The target is a metal-binding protein from Methanosarcinaceae.

Target sequence (residues cited without a prefix): MHKDELIQLHTLMAQIKRYLEDQGVEHDFEDYNSLSISPVHIHRSKAEHKHAIFILGNHLASIISEDEISSVSRTSIRMQEFAERSGNGVSHSN

Starting antibody Fv (heavy chain H: and light chain L:, each numbered sequentially): VH: EVQLLESGGGLVQPGGSLRLSCAASGFTISGFRLSWVRQAPGKGLELVSDISSEKYGSATYYSDSVKDRFTISRDDSKNTLYLQMNSLRAEDTAVYYCTVRLLMRGFYWGQGTLVTVSS VL: DIQLTQSPSSLSASVGDRVTITCRASQSLSGKSSKRLHWYQQKPGKAPKLLIYRASVLKSGVPSRFSGSGSGTDFTLTISSLQPEDFATYYCQHNEGSYLTFGGGTKVEIK

All the structures and binding effects described here come from computation, not measurement.

The first variant is H:Thr28Arg/H:Phe32His/H:Tyr56His. H:Thr28 has no lasting contact with the target, H:Phe32 lies against Glu66, Glu68 and Ile69, and H:Tyr56 rests on Asp28. The variant is predicted to bind far less tightly than the starting design, which remains the incumbent. It cannot be placed reliably on the target, so any of the substitutions could be responsible.

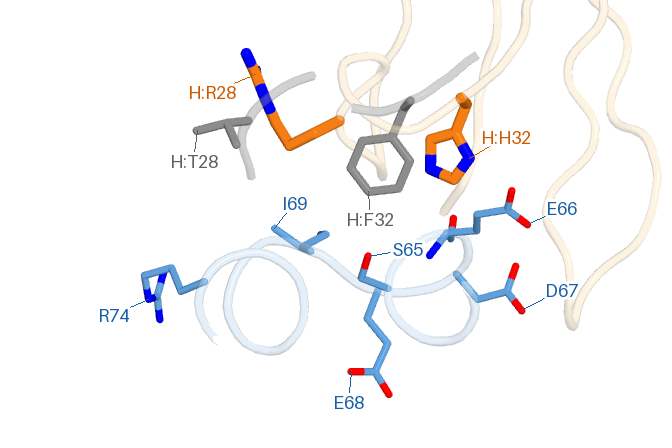
H:Phe32His and H:Thr28Arg near target residues Glu66, Glu68 and Ile69, with old side chains gray, new ones orange and the target's residues blue. The close-ups each come from a single predicted structure, whose polar contacts are dashed; the text follows the consensus of the predictions, so the two can differ.

H:Arg101Thr replaces a CDR-H3 arginine that forms a salt bridge with Glu26. This is a large predicted loss for binding, and no dependable binding geometry emerges. Threonine is short and uncharged, so the missing ion pair is the likely cause.

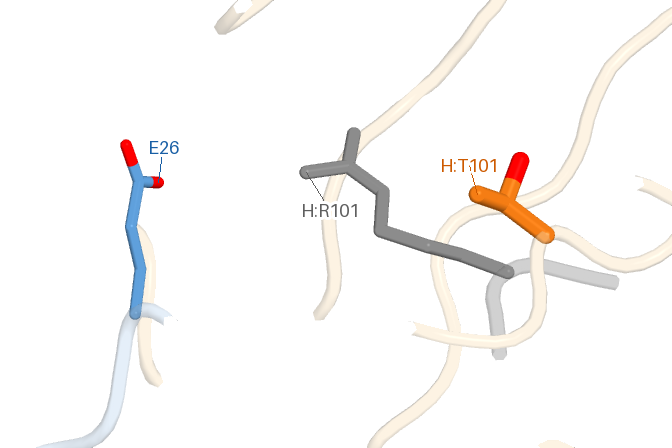
H:Arg101Thr with target residue Glu26.

In H:Phe27Met/H:Thr28Glu/H:Met104Asn, the original phenylalanine touches Ile69 and the threonine is free. H:Met104 nestles among Leu20, Gln23, Val25 and Asp67, with a backbone hydrogen bond to Asp67. The computed effect on binding is strongly negative, and the placement is uncertain. A short, polar asparagine probably suits Leu20 and Val25 poorly, though it is not tested alone.

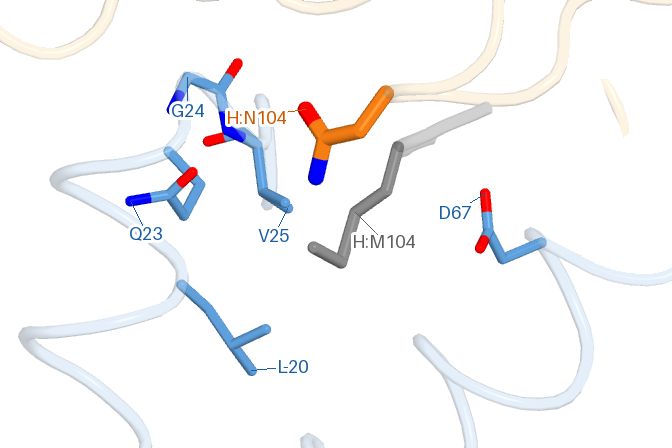
H:Met104Asn, overlaid on the earlier pose, with Leu20, Gln23, Val25 and Asp67.

Next comes H:Tyr56Lys/H:Leu103Phe/L:Glu96Asn. H:Tyr56 touches Asp28, and L:Glu96 sits near the like charge of Glu26. H:Leu103 contacts Val25, Ile63 and Glu66, while its backbone hydrogen-bonds to Glu66 and Asp67. For predicted binding, the combination is highly detrimental. The complex is poorly defined; perhaps the ring crowds those backbone bonds, outweighing any relief of charge repulsion.

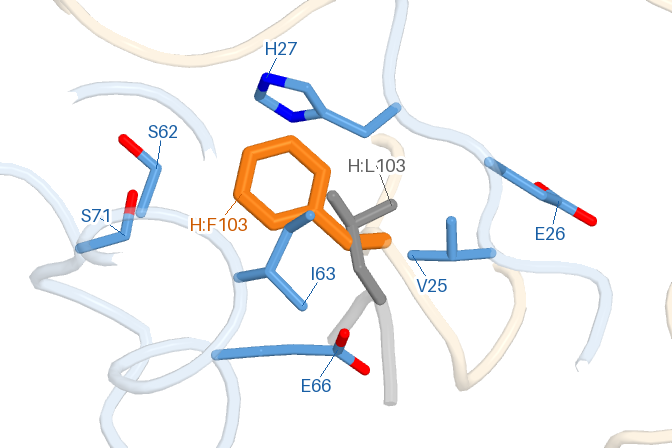
H:Leu103Phe with Val25, Ile63 and Glu66.

H:Thr28Phe/H:Leu103Tyr/H:Tyr108Asn changes the same leucine, the free threonine and a tyrosine that leans on Ile69. It is expected to weaken the complex greatly, and yields no trustworthy model. Again an aromatic at H:103 may be too bulky, although shortening H:Tyr108 could also matter.

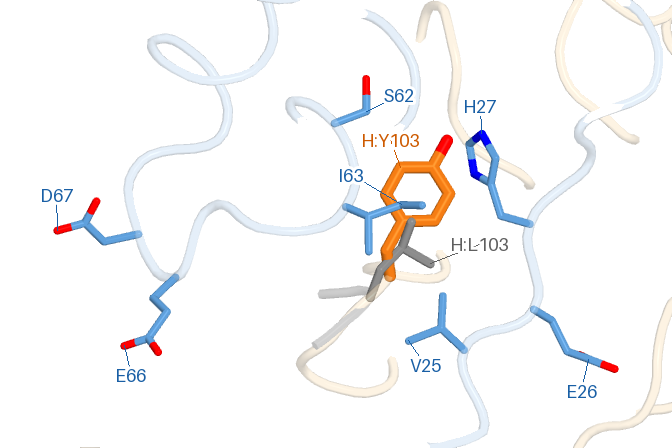
H:Leu103Tyr with Val25, Ile63, Glu66 and Asp67.

H:Gly26Gln/H:Phe32Glu/H:Arg101Asn alters a glycine that grazes Ile69, the phenylalanine over Glu66, Glu68 and Ile69, and the arginine paired with Glu26. This variant is predicted to bind much less tightly than the incumbent. Its position is unresolved, but removing a cation and adding a carboxylate plausibly works against so acidic a surface.

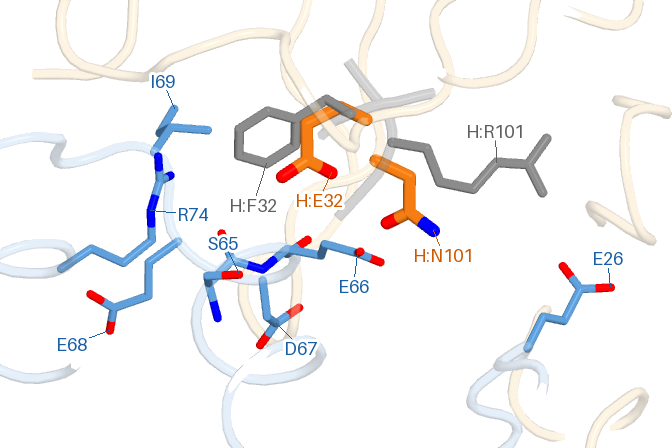
H:Phe32Glu and H:Arg101Asn, overlaid on the earlier pose, with Glu26, Glu66, Glu68 and Ile69.

H:Gly26His/H:Lys55Asn/L:Arg36Ser changes that glycine and two basic residues. H:Lys55 hydrogen-bonds to Ser62 and pairs with Glu66; L:Arg36 lies along Gly24 and Glu26, hydrogen-bonding to the Gly24 backbone. The result is a major predicted loss, without a credible docked structure. The shorter, neutral side chains probably cannot maintain those interactions.

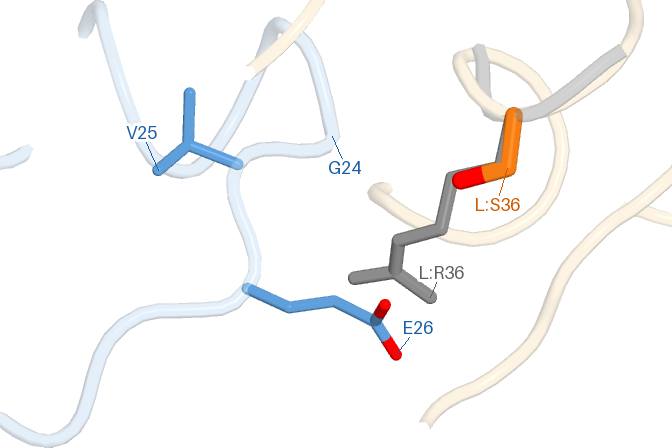
L:Arg36Ser, overlaid on the earlier pose, with Gly24, Val25 and Glu26.

H:Tyr56Lys/H:Leu103Ala/L:Tyr99Ile revisits the tyrosine on Asp28 and the leucine against Val25, Ile63 and Glu66, and alters a light-chain tyrosine with no regular target contact. The computed effect is positive, and this becomes the incumbent. H:Ala103 gives up Val25 but keeps its backbone bonds and touches Ile63, Glu66 and Asp67. H:Lys56 still meets Asp28, and L:Ile99 stays uninvolved. Elsewhere, H:Lys55 loses its Glu66 salt bridge and H:Leu102 leaves Asp67. A small residue at H:103 may seat the loop more comfortably, but the credit cannot be divided.

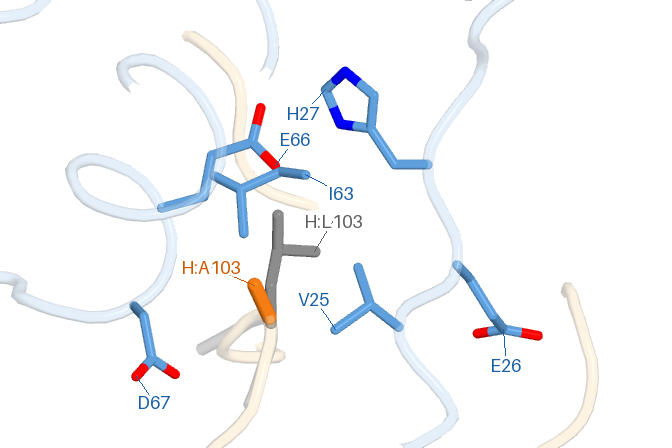
H:Leu103Ala with Val25, Ile63, Glu66 and Asp67.

L:Lys32Arg substitutes a CDR-L1 lysine lying against Glu21 and Asp22. As far as predicted binding goes, it is beneficial, and it joins the incumbent. The arginine keeps those contacts and adds salt bridges to both residues. Since the charge is unchanged, the gain probably reflects the guanidinium group's reach and breadth, which let it span neighboring carboxylates on the helix.

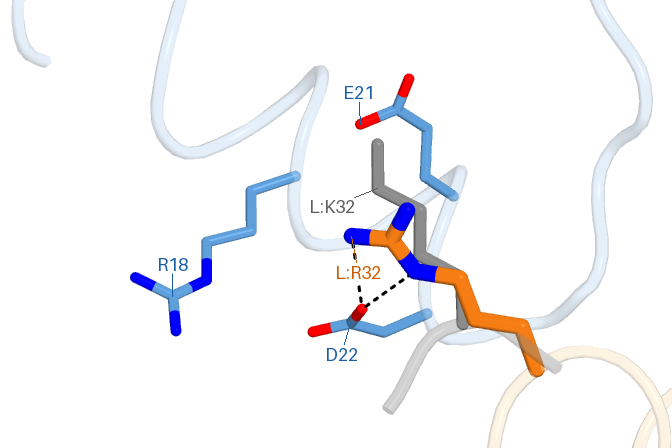
L:Lys32Arg with Arg18, Glu21 and Asp22.

H:Phe27Leu/H:Thr28Arg/H:Phe32Tyr falls entirely within CDR-H1, where H:Phe27 touches Ile69, H:Thr28 is free and H:Phe32 now rests on Glu66. It is expected to weaken the complex substantially. H:Tyr32 keeps Glu66, but neither H:Leu27 nor H:Arg28 engages the target, and the binder shifts. H:Val2 and H:Leu102 lose Ile69, and H:Ala103 trades its main-chain bond with Glu66 for a different hydrogen bond to that residue. A new salt bridge from H:Lys55 to the target's Asp31 apparently cannot make up for uncovering Ile69.

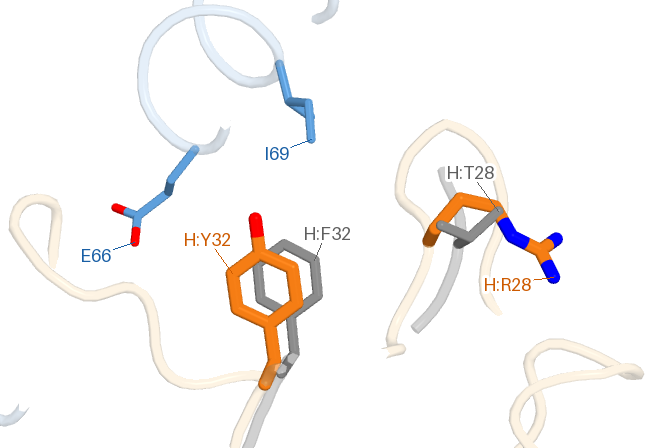
H:Phe32Tyr and H:Thr28Arg with Glu66 and Ile69, the previous binder overlaid on the new pose.

H:Met104Phe/L:Arg32Lys/L:Arg36Tyr replaces the methionine beside Leu20 and Val25, the arginine bridging Glu21 and Asp22, and the arginine bonded to Gly24. The variant is predicted to bind much more weakly than the incumbent and finds no convincing orientation. The lysine undoes the previous gain, and rigid rings may fit poorly where flexible chains lay.

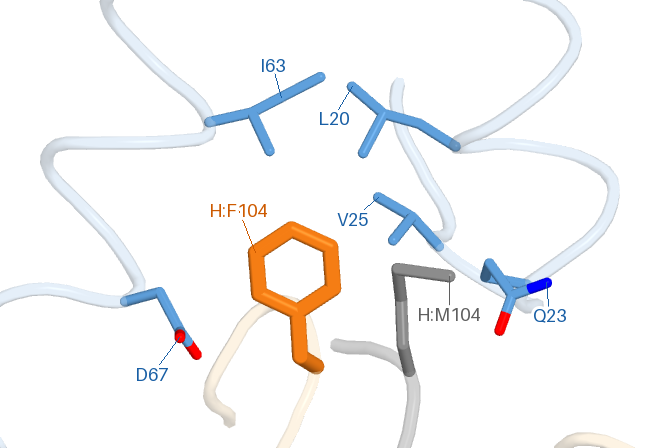
H:Met104Phe with Leu20, Gln23, Val25, Ile63 and Asp67.

In H:Thr28Gln/H:Leu102Val/L:Lys35Ser, the threonine is free, the leucine now touches Ile69 and the lysine lies against Gln23. The set is a large computed loss for binding. Shorter side chains may fall short of Ile69 and Gln23, but the model is too uncertain to say.

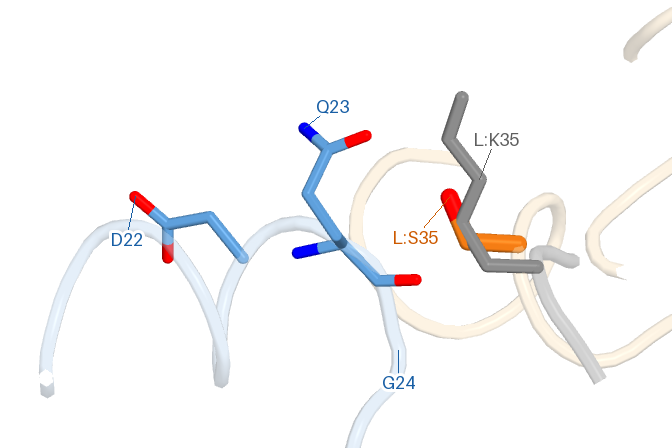
L:Lys35Ser with Asp22, Gln23 and Gly24.

H:Phe27Leu/L:Arg36Ala trims the ring on Ile69 and the arginine along Gly24 and Glu26. The predicted effect is sharply negative, with no well-defined complex. Alanine cannot supply the side-chain hydrogen bond to Gly24, and this leucine has already missed Ile69 once, so both may contribute.

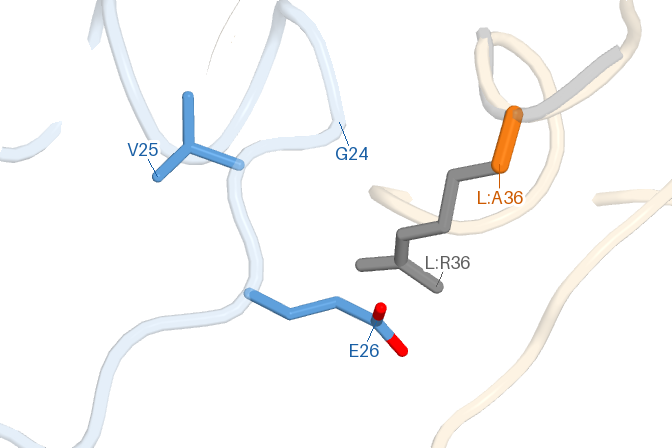
L:Arg36Ala, overlaid on the earlier pose, with Gly24, Val25 and Glu26.

H:Phe32His/H:Met104Leu/L:Asn95Ser changes the ring on Glu66, the methionine among Leu20, Gln23, Val25 and Asp67, and an asparagine now hydrogen-bonded to Glu26. For modelled binding, this is very detrimental. L:Ser95 preserves its bond, but H:His32 disengages. H:Leu104 touches Val25 and Ile63 instead of reaching Leu20 and Gln23, and its backbone bond moves from Asp67 to Glu66. H:Ala103 loses its main-chain bond to Glu66 and its packing against Asp67, while H:Leu102 leaves Ile69. The branched leucine may be unseating CDR-H3.

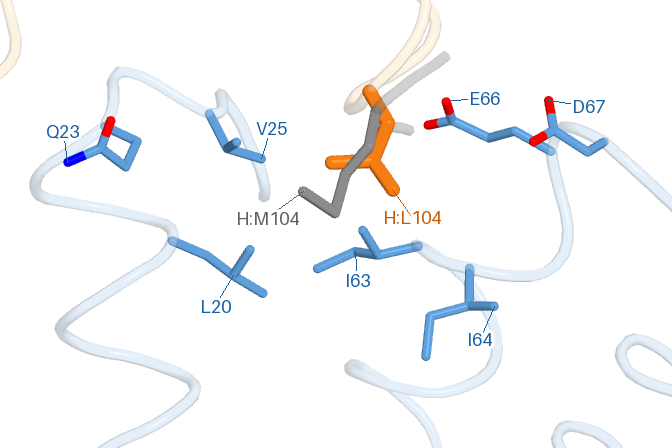
H:Met104Leu with Leu20, Gln23, Val25, Ile63, Glu66 and Asp67.

H:Lys56Arg/L:Arg54Phe alters a lysine that by now has no persistent contact and an arginine that lies against Gln23 and hydrogen-bonds to it. The pair is expected to weaken the complex markedly. H:Arg56 gains a salt bridge to Asp28, while L:Phe54 sits over Gly24 and Val25. Despite new contacts nearby, H:Met104 loses Leu20, and H:Ala103 no longer presses against Glu66 and Asp67. A peripheral ion pair seems poor compensation for losing the Gln23 bond and disturbing the center.

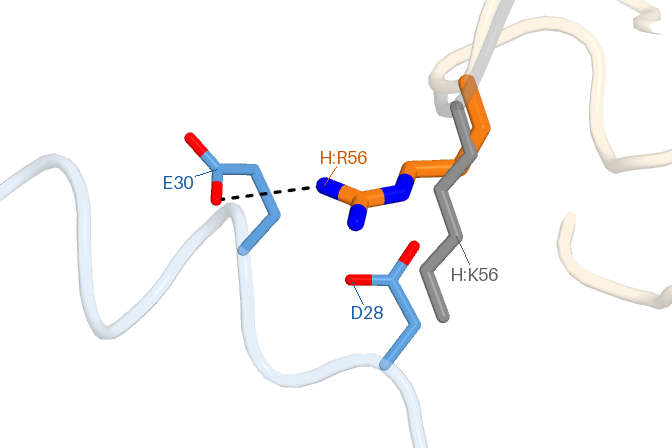
H:Lys56Arg with Asp28 and Glu30, the previous binder overlaid on the new pose.

H:Gly31Asp/H:Leu102Arg replaces a glycine that brushes Glu66 and the leucine on Ile69. This variant is predicted to bind more tightly than the incumbent, and it takes over. H:Asp31 meets Ser65 and hydrogen-bonds to it. H:Arg102 retains Ile69 while contacting Asp67 and bonding to its backbone. H:Phe32 also picks up Asp67 and Ile69, and H:Lys56 pairs with Glu66. Arginine's aliphatic stem and polar tip plausibly suit this mixed surface, though either substitution could drive the gain.

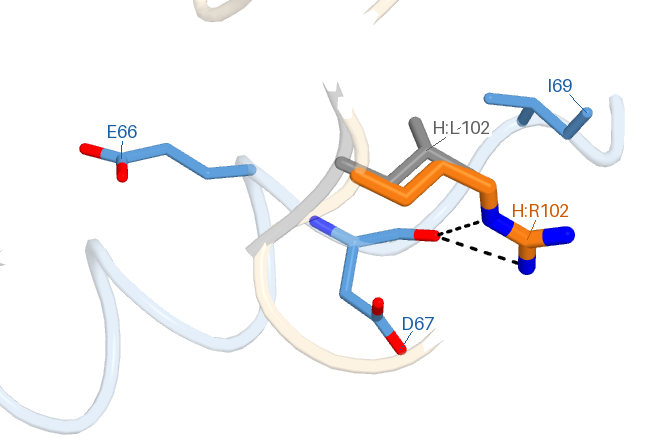
H:Leu102Arg with Glu66, Asp67 and Ile69.

H:Tyr108His/L:Arg36Met changes the tyrosine on Ile69 and the arginine bonded to the Gly24 backbone. It is a heavy predicted loss for binding. H:His108 still touches Ile69, but L:Met36 rests on Gly24 and Val25 without a hydrogen bond. L:Arg32 also loses its Glu21 salt bridge and its packing against Glu21 and Asp22, which suggests that L:Arg36 helps hold CDR-L1 in place.

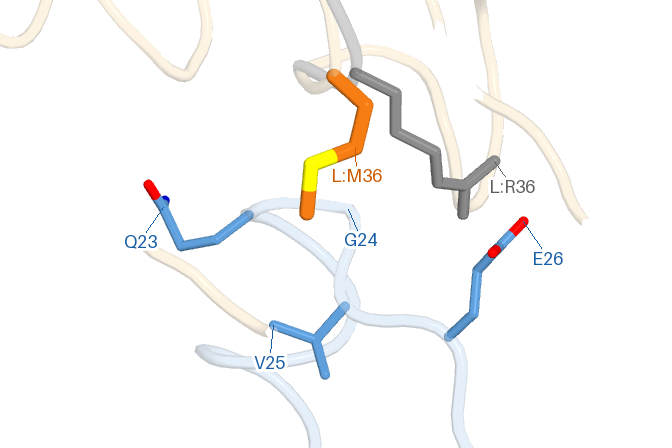
L:Arg36Met with Gln23, Gly24, Val25 and Glu26.

The best design therefore carries H:Gly31Asp/H:Tyr56Lys/H:Leu102Arg/H:Leu103Ala/L:Lys32Arg/L:Tyr99Ile. It is predicted to bind far better than the starting design, with a confidently modelled interface.

Final sequence: VH: EVQLLESGGGLVQPGGSLRLSCAASGFTISDFRLSWVRQAPGKGLELVSDISSEKKGSATYYSDSVKDRFTISRDDSKNTLYLQMNSLRAEDTAVYYCTVRRAMRGFYWGQGTLVTVSS VL: DIQLTQSPSSLSASVGDRVTITCRASQSLSGRSSKRLHWYQQKPGKAPKLLIYRASVLKSGVPSRFSGSGSGTDFTLTISSLQPEDFATYYCQHNEGSILTFGGGTKVEIK

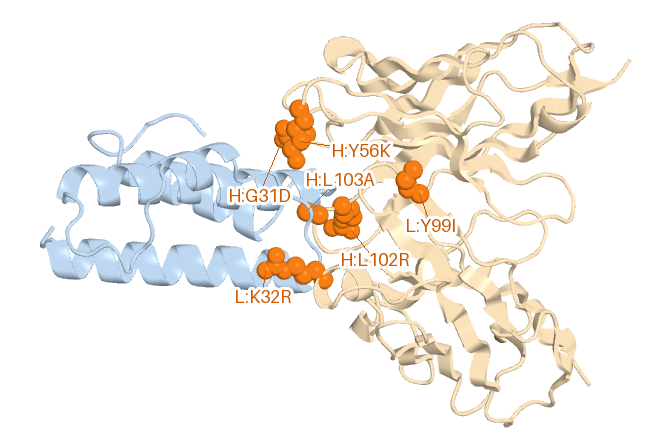
The whole final complex, with the target pale blue, the binder pale orange and side chains that differ from the start as orange spheres.

For this target, the predictions favor well-placed cations around a close-fitting CDR-H3. The firmest evidence, from single substitutions, is for arginine at H:101 against Glu26 and at L:32 against Glu21 and Asp22. The remaining preferences are inferred from combinations. In the center, they point to arginine at H:102, a small residue at H:103 and flexible methionine at H:104, preserving the backbone bonds to Glu66 and Asp67, with H:Arg105 also pairing with Asp67. Ile69 appears to want nonpolar cover from H:Val2, H:Phe27, H:Phe32 and H:Tyr108. At the rim, the favored partners are L:Arg36 for the Gly24 backbone, L:Arg54 and L:Lys35 for Gln23, H:Asp31 for Ser65 and H:Lys56 for Glu66.

The predictions argue against aromatics at H:103, against replacing H:Met104, H:Phe32 or L:Arg36, and against gaining an outlying salt bridge at the expense of the central contacts.